# Mutating a minibinder against a peptidase M15A domain

The surface this binder covers on its target, a peptidase M15A C-terminal domain-containing protein, is built from strands, loops and helical segments. It mixes exposed aromatic rings with arginines, histidines and a glycine-containing loop.

Target sequence: MSNLWNRGFSRKEFACKCGCGYSTVDAELLEVLVTLKEHFNGATVKIASGCRCEEHNKKVGGRPRKPGERYSGSKHLWGVAADIQVSGVAPSKVADYLEKTYPNKYGIGRYDTFTHIDIESSAPRRW

Starting binder, a 63-residue helical miniprotein: MTMEELRRFVRERIEEFKKTGNTDILFDLFDVAPDFFEELPEEDKEGQKEVKELMKEVDSYLS

The predicted pose of the binder on its target:
């Protein structure tokens, strides 16, 4: 939704790190991130990794798209995944919030320095 | 990508980080972990453990 972009995020923050300009973000992912930012009282949410174009995805060893299969391969190719850091909030607490809020969906990854979230529609994935 | 290719890719980027101090290099590595982990067979517990250990090593450079 275009009005979600007025709530603390820009497309540039999600752009592929190779510099090609690919910056697609699924509206569902953006809503998850906006809701998360509001939960943490408007804390800055840094998008450490967002979109990958196919060339960059191959370079980093990500899975390629499969023809005719939506969301195939790396979720970053589709703009449905982000690796985030929330200012003043430990990554484990970010992950706790996400798992509590979305207990039966999404991929949520716990790392010492950031949290991974993707909006895969099938089954919950935790790691 | 194979586990050997992943190991080499990780090692090369850690070495580049050591030379440059650019943490963005390390964050690119964390984009591959869920994808590679998902591609491993559920029965390949050794591979799953190795991916987690590689990413723990990378994570240690960010602390």
């Amino acid at each position: 939704m275009s009005n979600l972009w007025n709530r603390g995020f820009s497309r540039k923050e999600f752009a592929c790190k190779c510099g090609c300009g690919y910056s697609t973000v699924d509206a569902e992912l953006l809503e998850v991130l906006v809701t998360l930012k509001e939960h943490f009282n408007g804390a800055t949410v840094k998008i450490a990794s967002g979109c990958r174009c196919e060339e960059h995805n191959k370079k980093v060893g990500g899975r390629p798209r499969k023809p005719g299969e939506r969301y195939s391969g790396s979720k970053h190719l589709w703009g449905v995944a982000a690796d985030i850091q929330v200012s003043g909030v430990a990554p484990s607490k970010v992950a706790d919030y996400l798992e509590k809020t979305y207990p039966n969906k999404y991929g949520i990854g716990r790392y010492d320095t950031f949290t991974h979230i993707d909006i895969e529609s099938s089954a919950p994935r935790r790691w | 990508m194979t586990m050997e290719e992943l190991r080499r890719f990780v090692r090369e980027r850690i070495e580049e980080f050591k030379k440059t101090g650019n943490t963005d290099i390390l964050f690119d590595l964390f984009d591959v972990a869920p994808d590679f982990f998902e591609e491993l067979p559920e029965e390949d517990k050794e591979g799953q453990k190795e991916v987690k250990e590689l990413m723990k090593e990378v994570d240690s450079y960010l602390s």

All structures and binding effects here come from computational prediction, with nothing measured at the bench. Each step mutates the reference, the best binder so far. The starting binder has no reliably placed pose, so its residues have no assignable contacts.

## F9L + E39A

Binder Phe9 in helix 1 loses its ring, and Glu39 in helix 2 its charge. The variant's predicted affinity probably stays level with the reference. No convincing pose emerges, and neither mutation is kept.

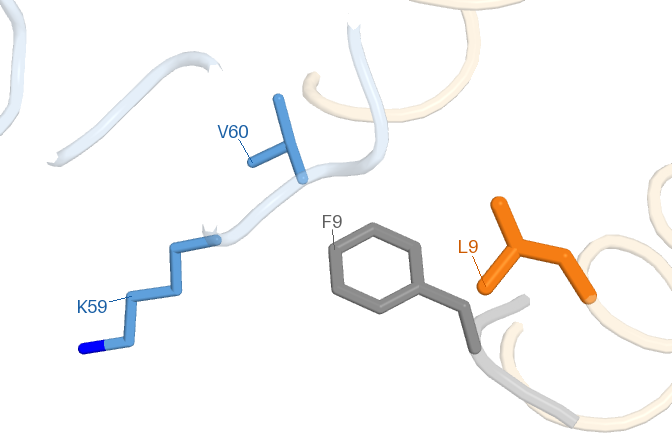
F9L with target Lys59 and Val60; the old side chain is gray, the new one orange and target residues blue. Throughout, dashed lines are the polar contacts of just the one model drawn; the text goes by what most predictions agree on, which may be fewer bonds.

## D24N + F30P + D59E

Binder Asp24 becomes neutral, Phe30 becomes proline, and Asp59 in helix 3 lengthens. The modelled complex seems more loosely bound. Its pose remains uncertain, though proline may disrupt helix 2.

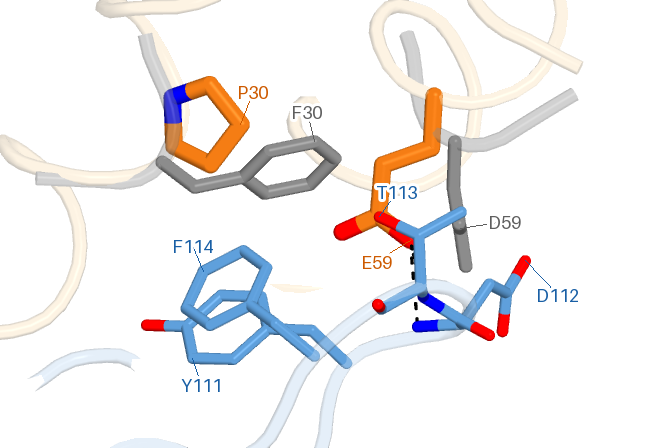
D59E and F30P with target Tyr111, Asp112, Thr113 and Phe114.

## D31N + P34Y

In helix 2, binder Asp31 becomes an amide and Pro34 an aromatic. The pair seems to leave predicted affinity intact and is not kept. A pose does appear: Asn31 hydrogen-bonds to target Ser49 and His76, while Tyr34 lies against target His116 and Trp127 and bonds to Asp118. A definable interface need not be a better one.

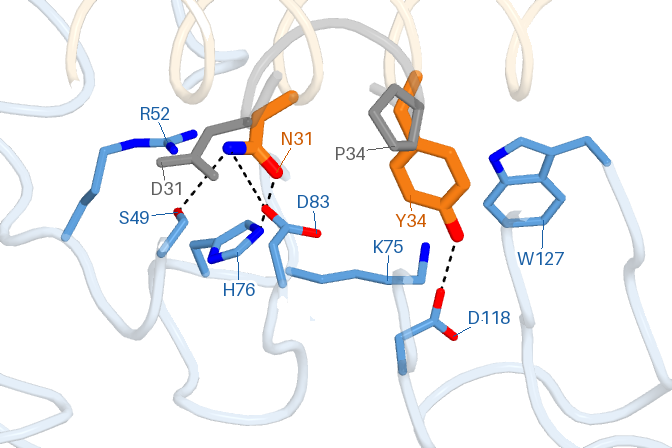
D31N and P34Y with target Ser49, Arg52, His76, Asp118 and Trp127.

## F30Y + L62I

Binder Phe30 gains a hydroxyl and Leu62 becomes β-branched. The binder is expected to lose affinity relative to the reference. There is no dependable pose to explain why.

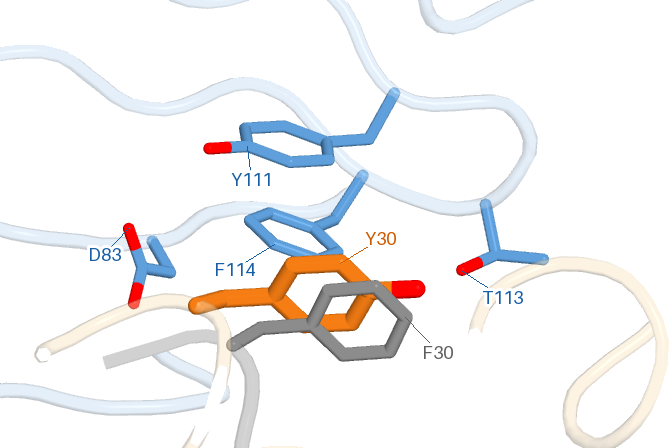
F30Y with target Asp83, Tyr111, Thr113 and Phe114.

## F27L + D31T

Helix 2 gives up the ring of Phe27 and the charge of Asp31. This variant's computed binding is weaker than that of the reference. Either group could matter, but the binder's placement stays unresolved.

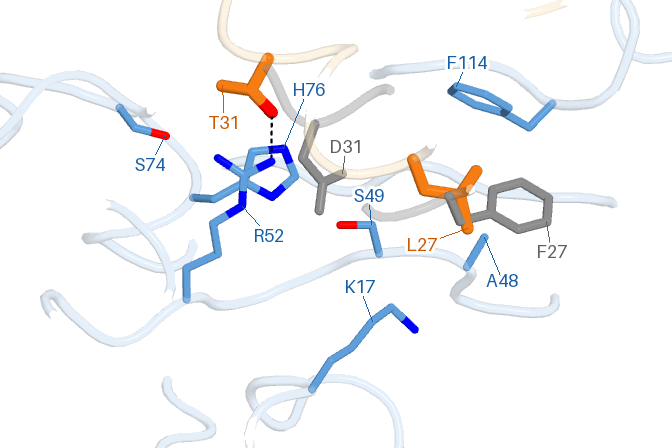
D31T and F27L with target Ala48, Arg52, His76 and Phe114.

## A33Y + D35Q + E39Q

Binder Ala33 grows to tyrosine, while Asp35 and Glu39 become glutamines. Predicted affinity probably sinks below the reference. No trustworthy contacts point to a cause.

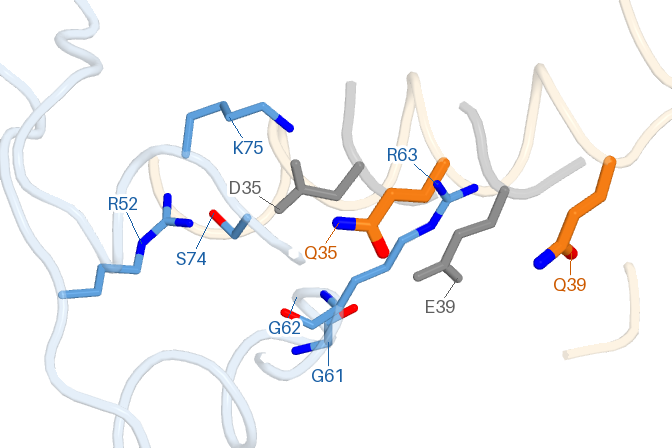
D35Q and E39Q with target Arg52, Gly61, Gly62 and Arg63.

## D31Q + P34Y + L62S

Tyrosine again replaces binder Pro34, now with glutamine for Asp31 and serine for Leu62. The modelled complex seems just as tightly bound, and the reference stands. Gln31 hydrogen-bonds to target Arg52, Asn57 and Ser74, Tyr34 meets target Tyr111, His116 and Trp127, and Ser62 bonds to target Thr113. These polar bonds may only repay the cost of shedding water.

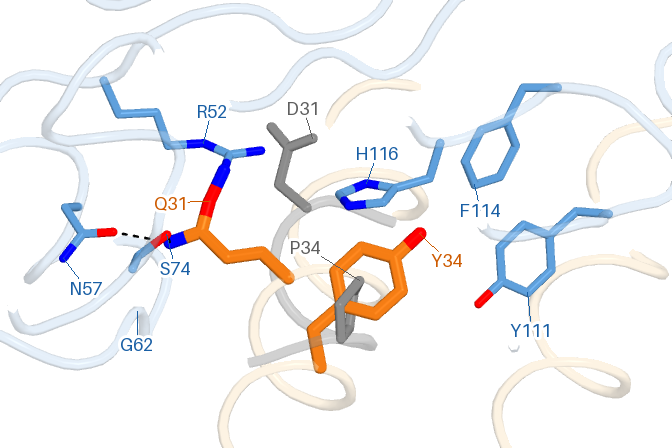
D31Q and P34Y with target Arg52, Asn57, Ser74, Tyr111 and His116.

## D28L + D35L + D59Y

Binder Asp28, Asp35 and Asp59 all become larger and more hydrophobic. This seems to diminish predicted affinity. Acids may suit this arginine-bearing surface, though no settled pose confirms it.

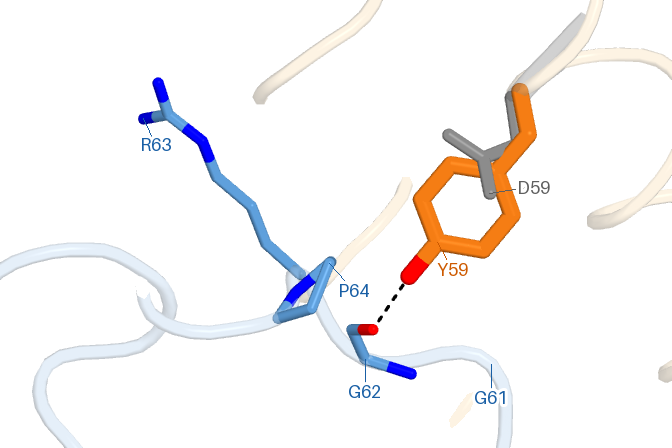
D59Y with target Gly61, Gly62, Arg63 and Pro64, the old binder laid onto the new pose.

## D59F + L62Q

In helix 3, binder Asp59 turns aromatic and Leu62 polar. The binder is expected to show a loss in affinity against the reference. Its position is again ambiguous, leaving the cause open.

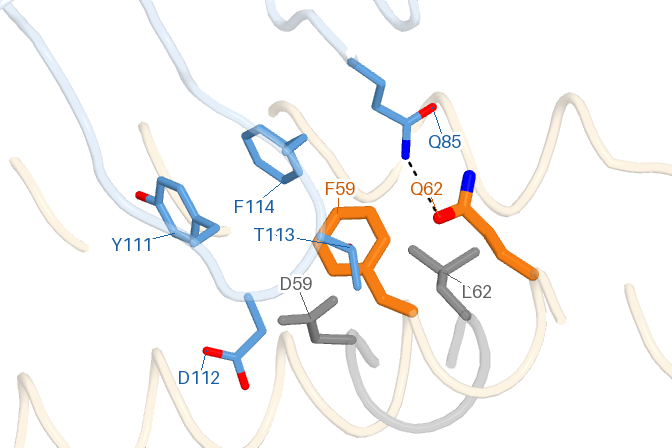
D59F and L62Q with target Gln85, Tyr111, Asp112, Thr113 and Phe114.

## F30L + E38L

Leucines replace binder Phe30 and Glu38, two turns apart on helix 2. Computed binding is stronger than that of the reference, and this variant takes its place.

The binder now has a defined pose. Leu30 rests against target Tyr111 and Phe114, and its backbone hydrogen-bonds to that tyrosine. Leu38 lies on target Arg125 and Trp127. Leucine plausibly fits these flat side chains well, though the two mutations cannot be judged separately.

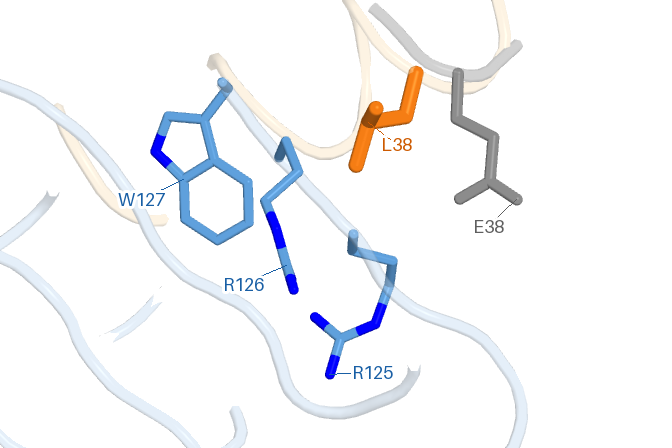
E38L with target Arg125, Arg126 and Trp127, the old binder laid onto the new pose.

## F9Y + E39Q

Binder Phe9 touches target Gly61, and Glu39 forms a salt bridge with target Arg63. Predicted affinity probably rises far above the reference, and both mutations carry forward.

Tyr9 hydrogen-bonds to the backbone of target Gly61, while Gln39 has no stable partner. Binder Arg13, Thr23 and Asp24 gain hydrogen bonds to the target's Val60 backbone, Lys17 and Ser49, respectively, as binder Asp28, Asp31 and Asp35 lose some packing. The gain may reflect this wider resettling.

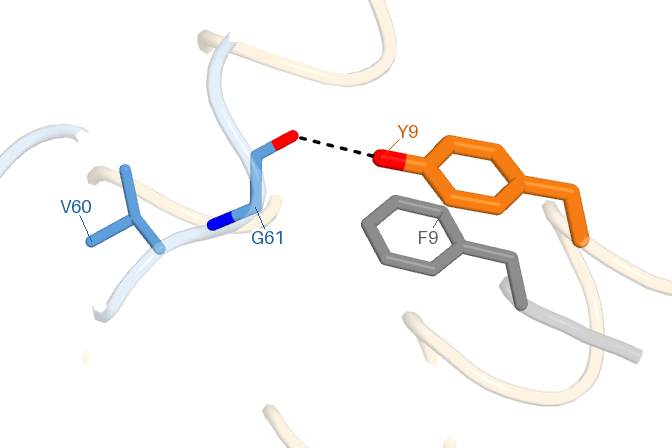
F9Y with target Val60 and Gly61.

## D31L + K56N

Binder Asp31 pairs with target Arg52 and hydrogen-bonds to His76, despite lying near target Asp83. Binder Lys56 pairs with target Asp112. With both replaced, the modelled complex seems far more loosely bound. Leu31 touches target His76 and His116, and Asn56 finds no lasting contact. Nonpolar packing apparently cannot replace the lost salt bridges.

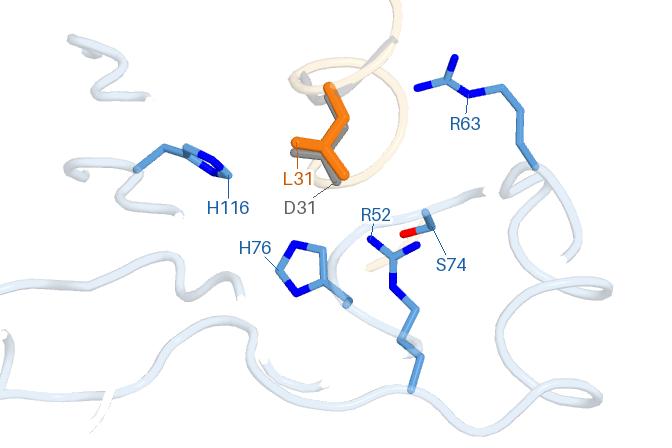
D31L with target Arg52, Ser74, His76 and His116.

## N22T + F27R + D59L

Binder Asn22 grazes target His56 and Val60, and Phe27 covers target Ala48, Ser49, Asp83 and Phe114. Binder Asp59 hydrogen-bonds to the target loop at Asp112 and Thr113. The mutations seem to diminish predicted affinity sharply.

The pose changes: Thr22 and Arg27 hold no steady contacts, and Leu59 lands on target Arg63. Losing both aromatic packing and the loop bonds probably unseats the binder.

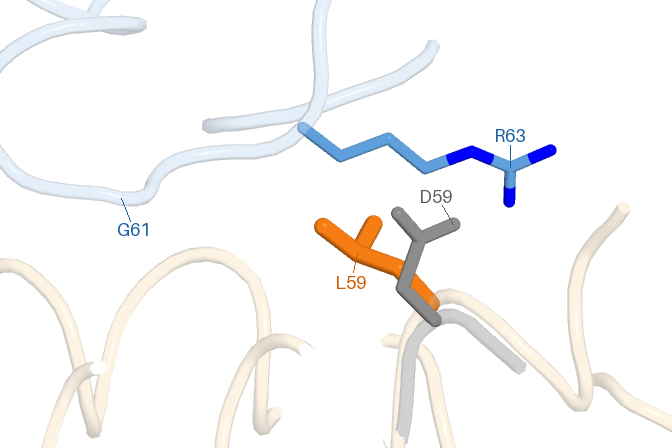
D59L with target Gly61 and Arg63, the old binder laid onto the new pose.

## F37L + L38I

Binder Phe37 and Leu38 both press against target Trp127, with Leu38 also reaching target Arg125. After these mutations, a large loss in affinity is expected. Neither new side chain stays in contact, suggesting that this patch needs reach and shape as well as hydrophobicity.

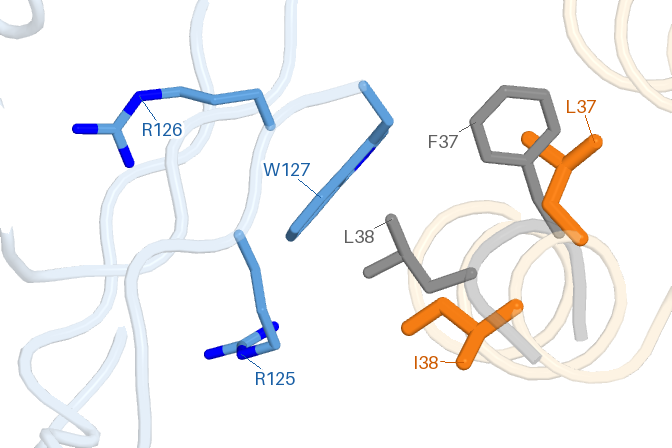
L38I and F37L with target Arg125, Arg126 and Trp127.

## Y9L + P34A + S63Q

Binder Tyr9 bonds to the backbone of target Gly61, Pro34 sits on target Trp127, and Ser63 brushes target Thr113. This variant's computed binding is stronger, making it the new reference.

Leu9 only skims target Val60, Ala34 keeps the tryptophan contact, and Gln63 settles against target Thr113. Binder Asp28 and Asp31 gain hydrogen bonds to target His56 and Ser74, respectively, while those acquired earlier by binder Arg13, Thr23 and Asp24 disappear. Alanine may steady helix 2, although it is not tested alone. The tyrosine's hydrogen bond appears dispensable here.

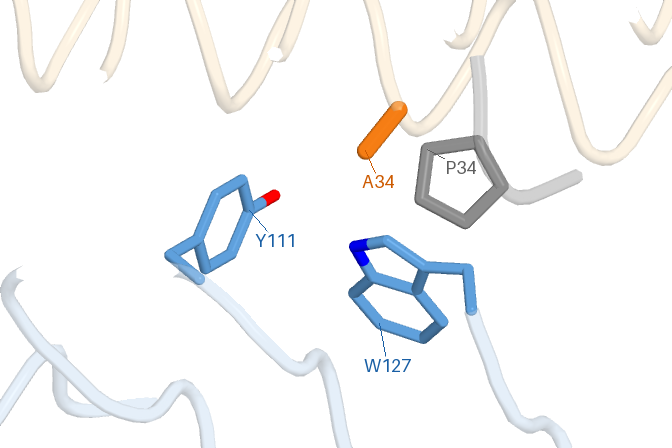
P34A with target Tyr111 and Trp127.

## K52W + D59K

Binder Lys52 lies along target Trp127. Binder Asp59 bonds to the target's Asp112–Thr113 loop, close to a like charge. With both mutated, predicted affinity probably sinks far below the reference, and the pose becomes indeterminate. Lysine cannot accept the hydrogen bonds that aspartate can, which may outweigh any relief of repulsion; the bulky tryptophan could also interfere.

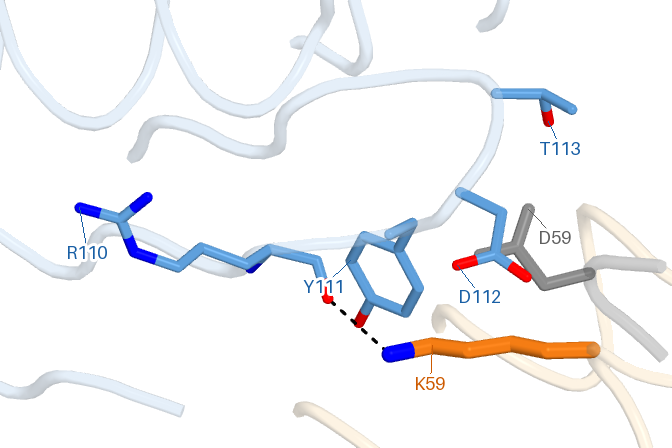
D59K with target Arg110, Tyr111, Asp112 and Thr113.

## L38F + Q39G

Binder Leu38 contacts target Trp127, and in this reference Gln39 hydrogen-bonds to target Arg63. With the two mutations, the modelled complex seems much more loosely bound.

Phe38 reaches target Arg125 and Trp127, but binder Phe37 loses that tryptophan. Gly39 scarcely meets target Arg63, binder Asp35 leaves it, and Asp59 loses its bond to the target's Thr113 backbone. The larger ring may crowd its neighbor, while glycine may loosen the helix.

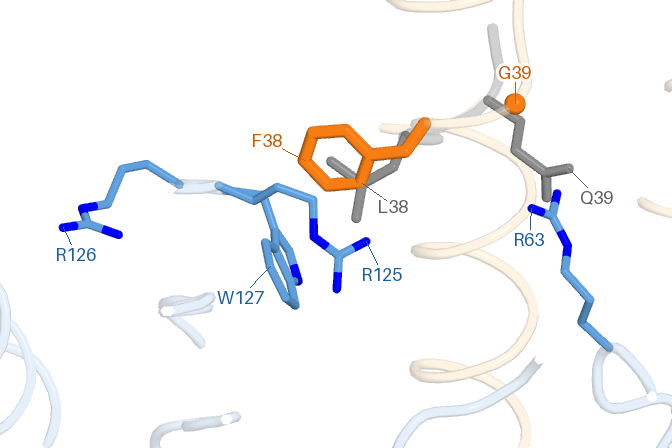
L38F and Q39G with target Arg63, Arg125, Arg126 and Trp127.

## F9L + F30L + P34A + E38L + E39Q + S63Q

The best design carries these net mutations, reached at the Y9L + P34A + S63Q step. It has a confidently modelled interface and is predicted to bind far better than the start.

Final sequence: MTMEELRRLVRERIEEFKKTGNTDILFDLLDVAADFFLQLPEEDKEGQKEVKELMKEVDSYLQ

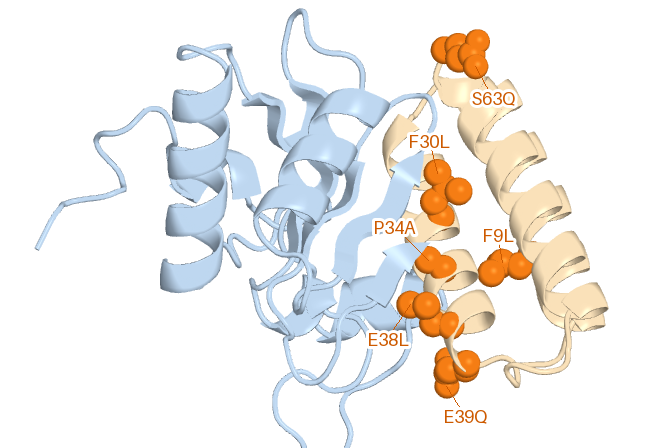
The final complex, with the target pale blue, the binder pale orange and side chains that differ from the start as orange spheres.

## What this target wants

The predictions favor an interface carried by binder helices 2 and 3. Its hydrophobic part places Phe27 and Leu30 against target Phe114, with Leu30 also on target Tyr111, and gathers a small Ala34, Phe37 and Leu38 around target Trp127.

The favored polar contacts use acids at binder positions 28 and 31 for target Arg52, glutamine at 39 for target Arg63, and lysine at 56 for target Asp112. Aspartate at binder position 59 holds the target's Asp112–Thr113 loop, and every variant replacing it fares worse.

Because mutations always come in groups, these individual preferences are inferences. On that footing, the predictions argue against trading interface acids for hydrophobic groups, putting proline at binder position 30 or glycine at 39, and reshaping Phe37 and Leu38, even conservatively.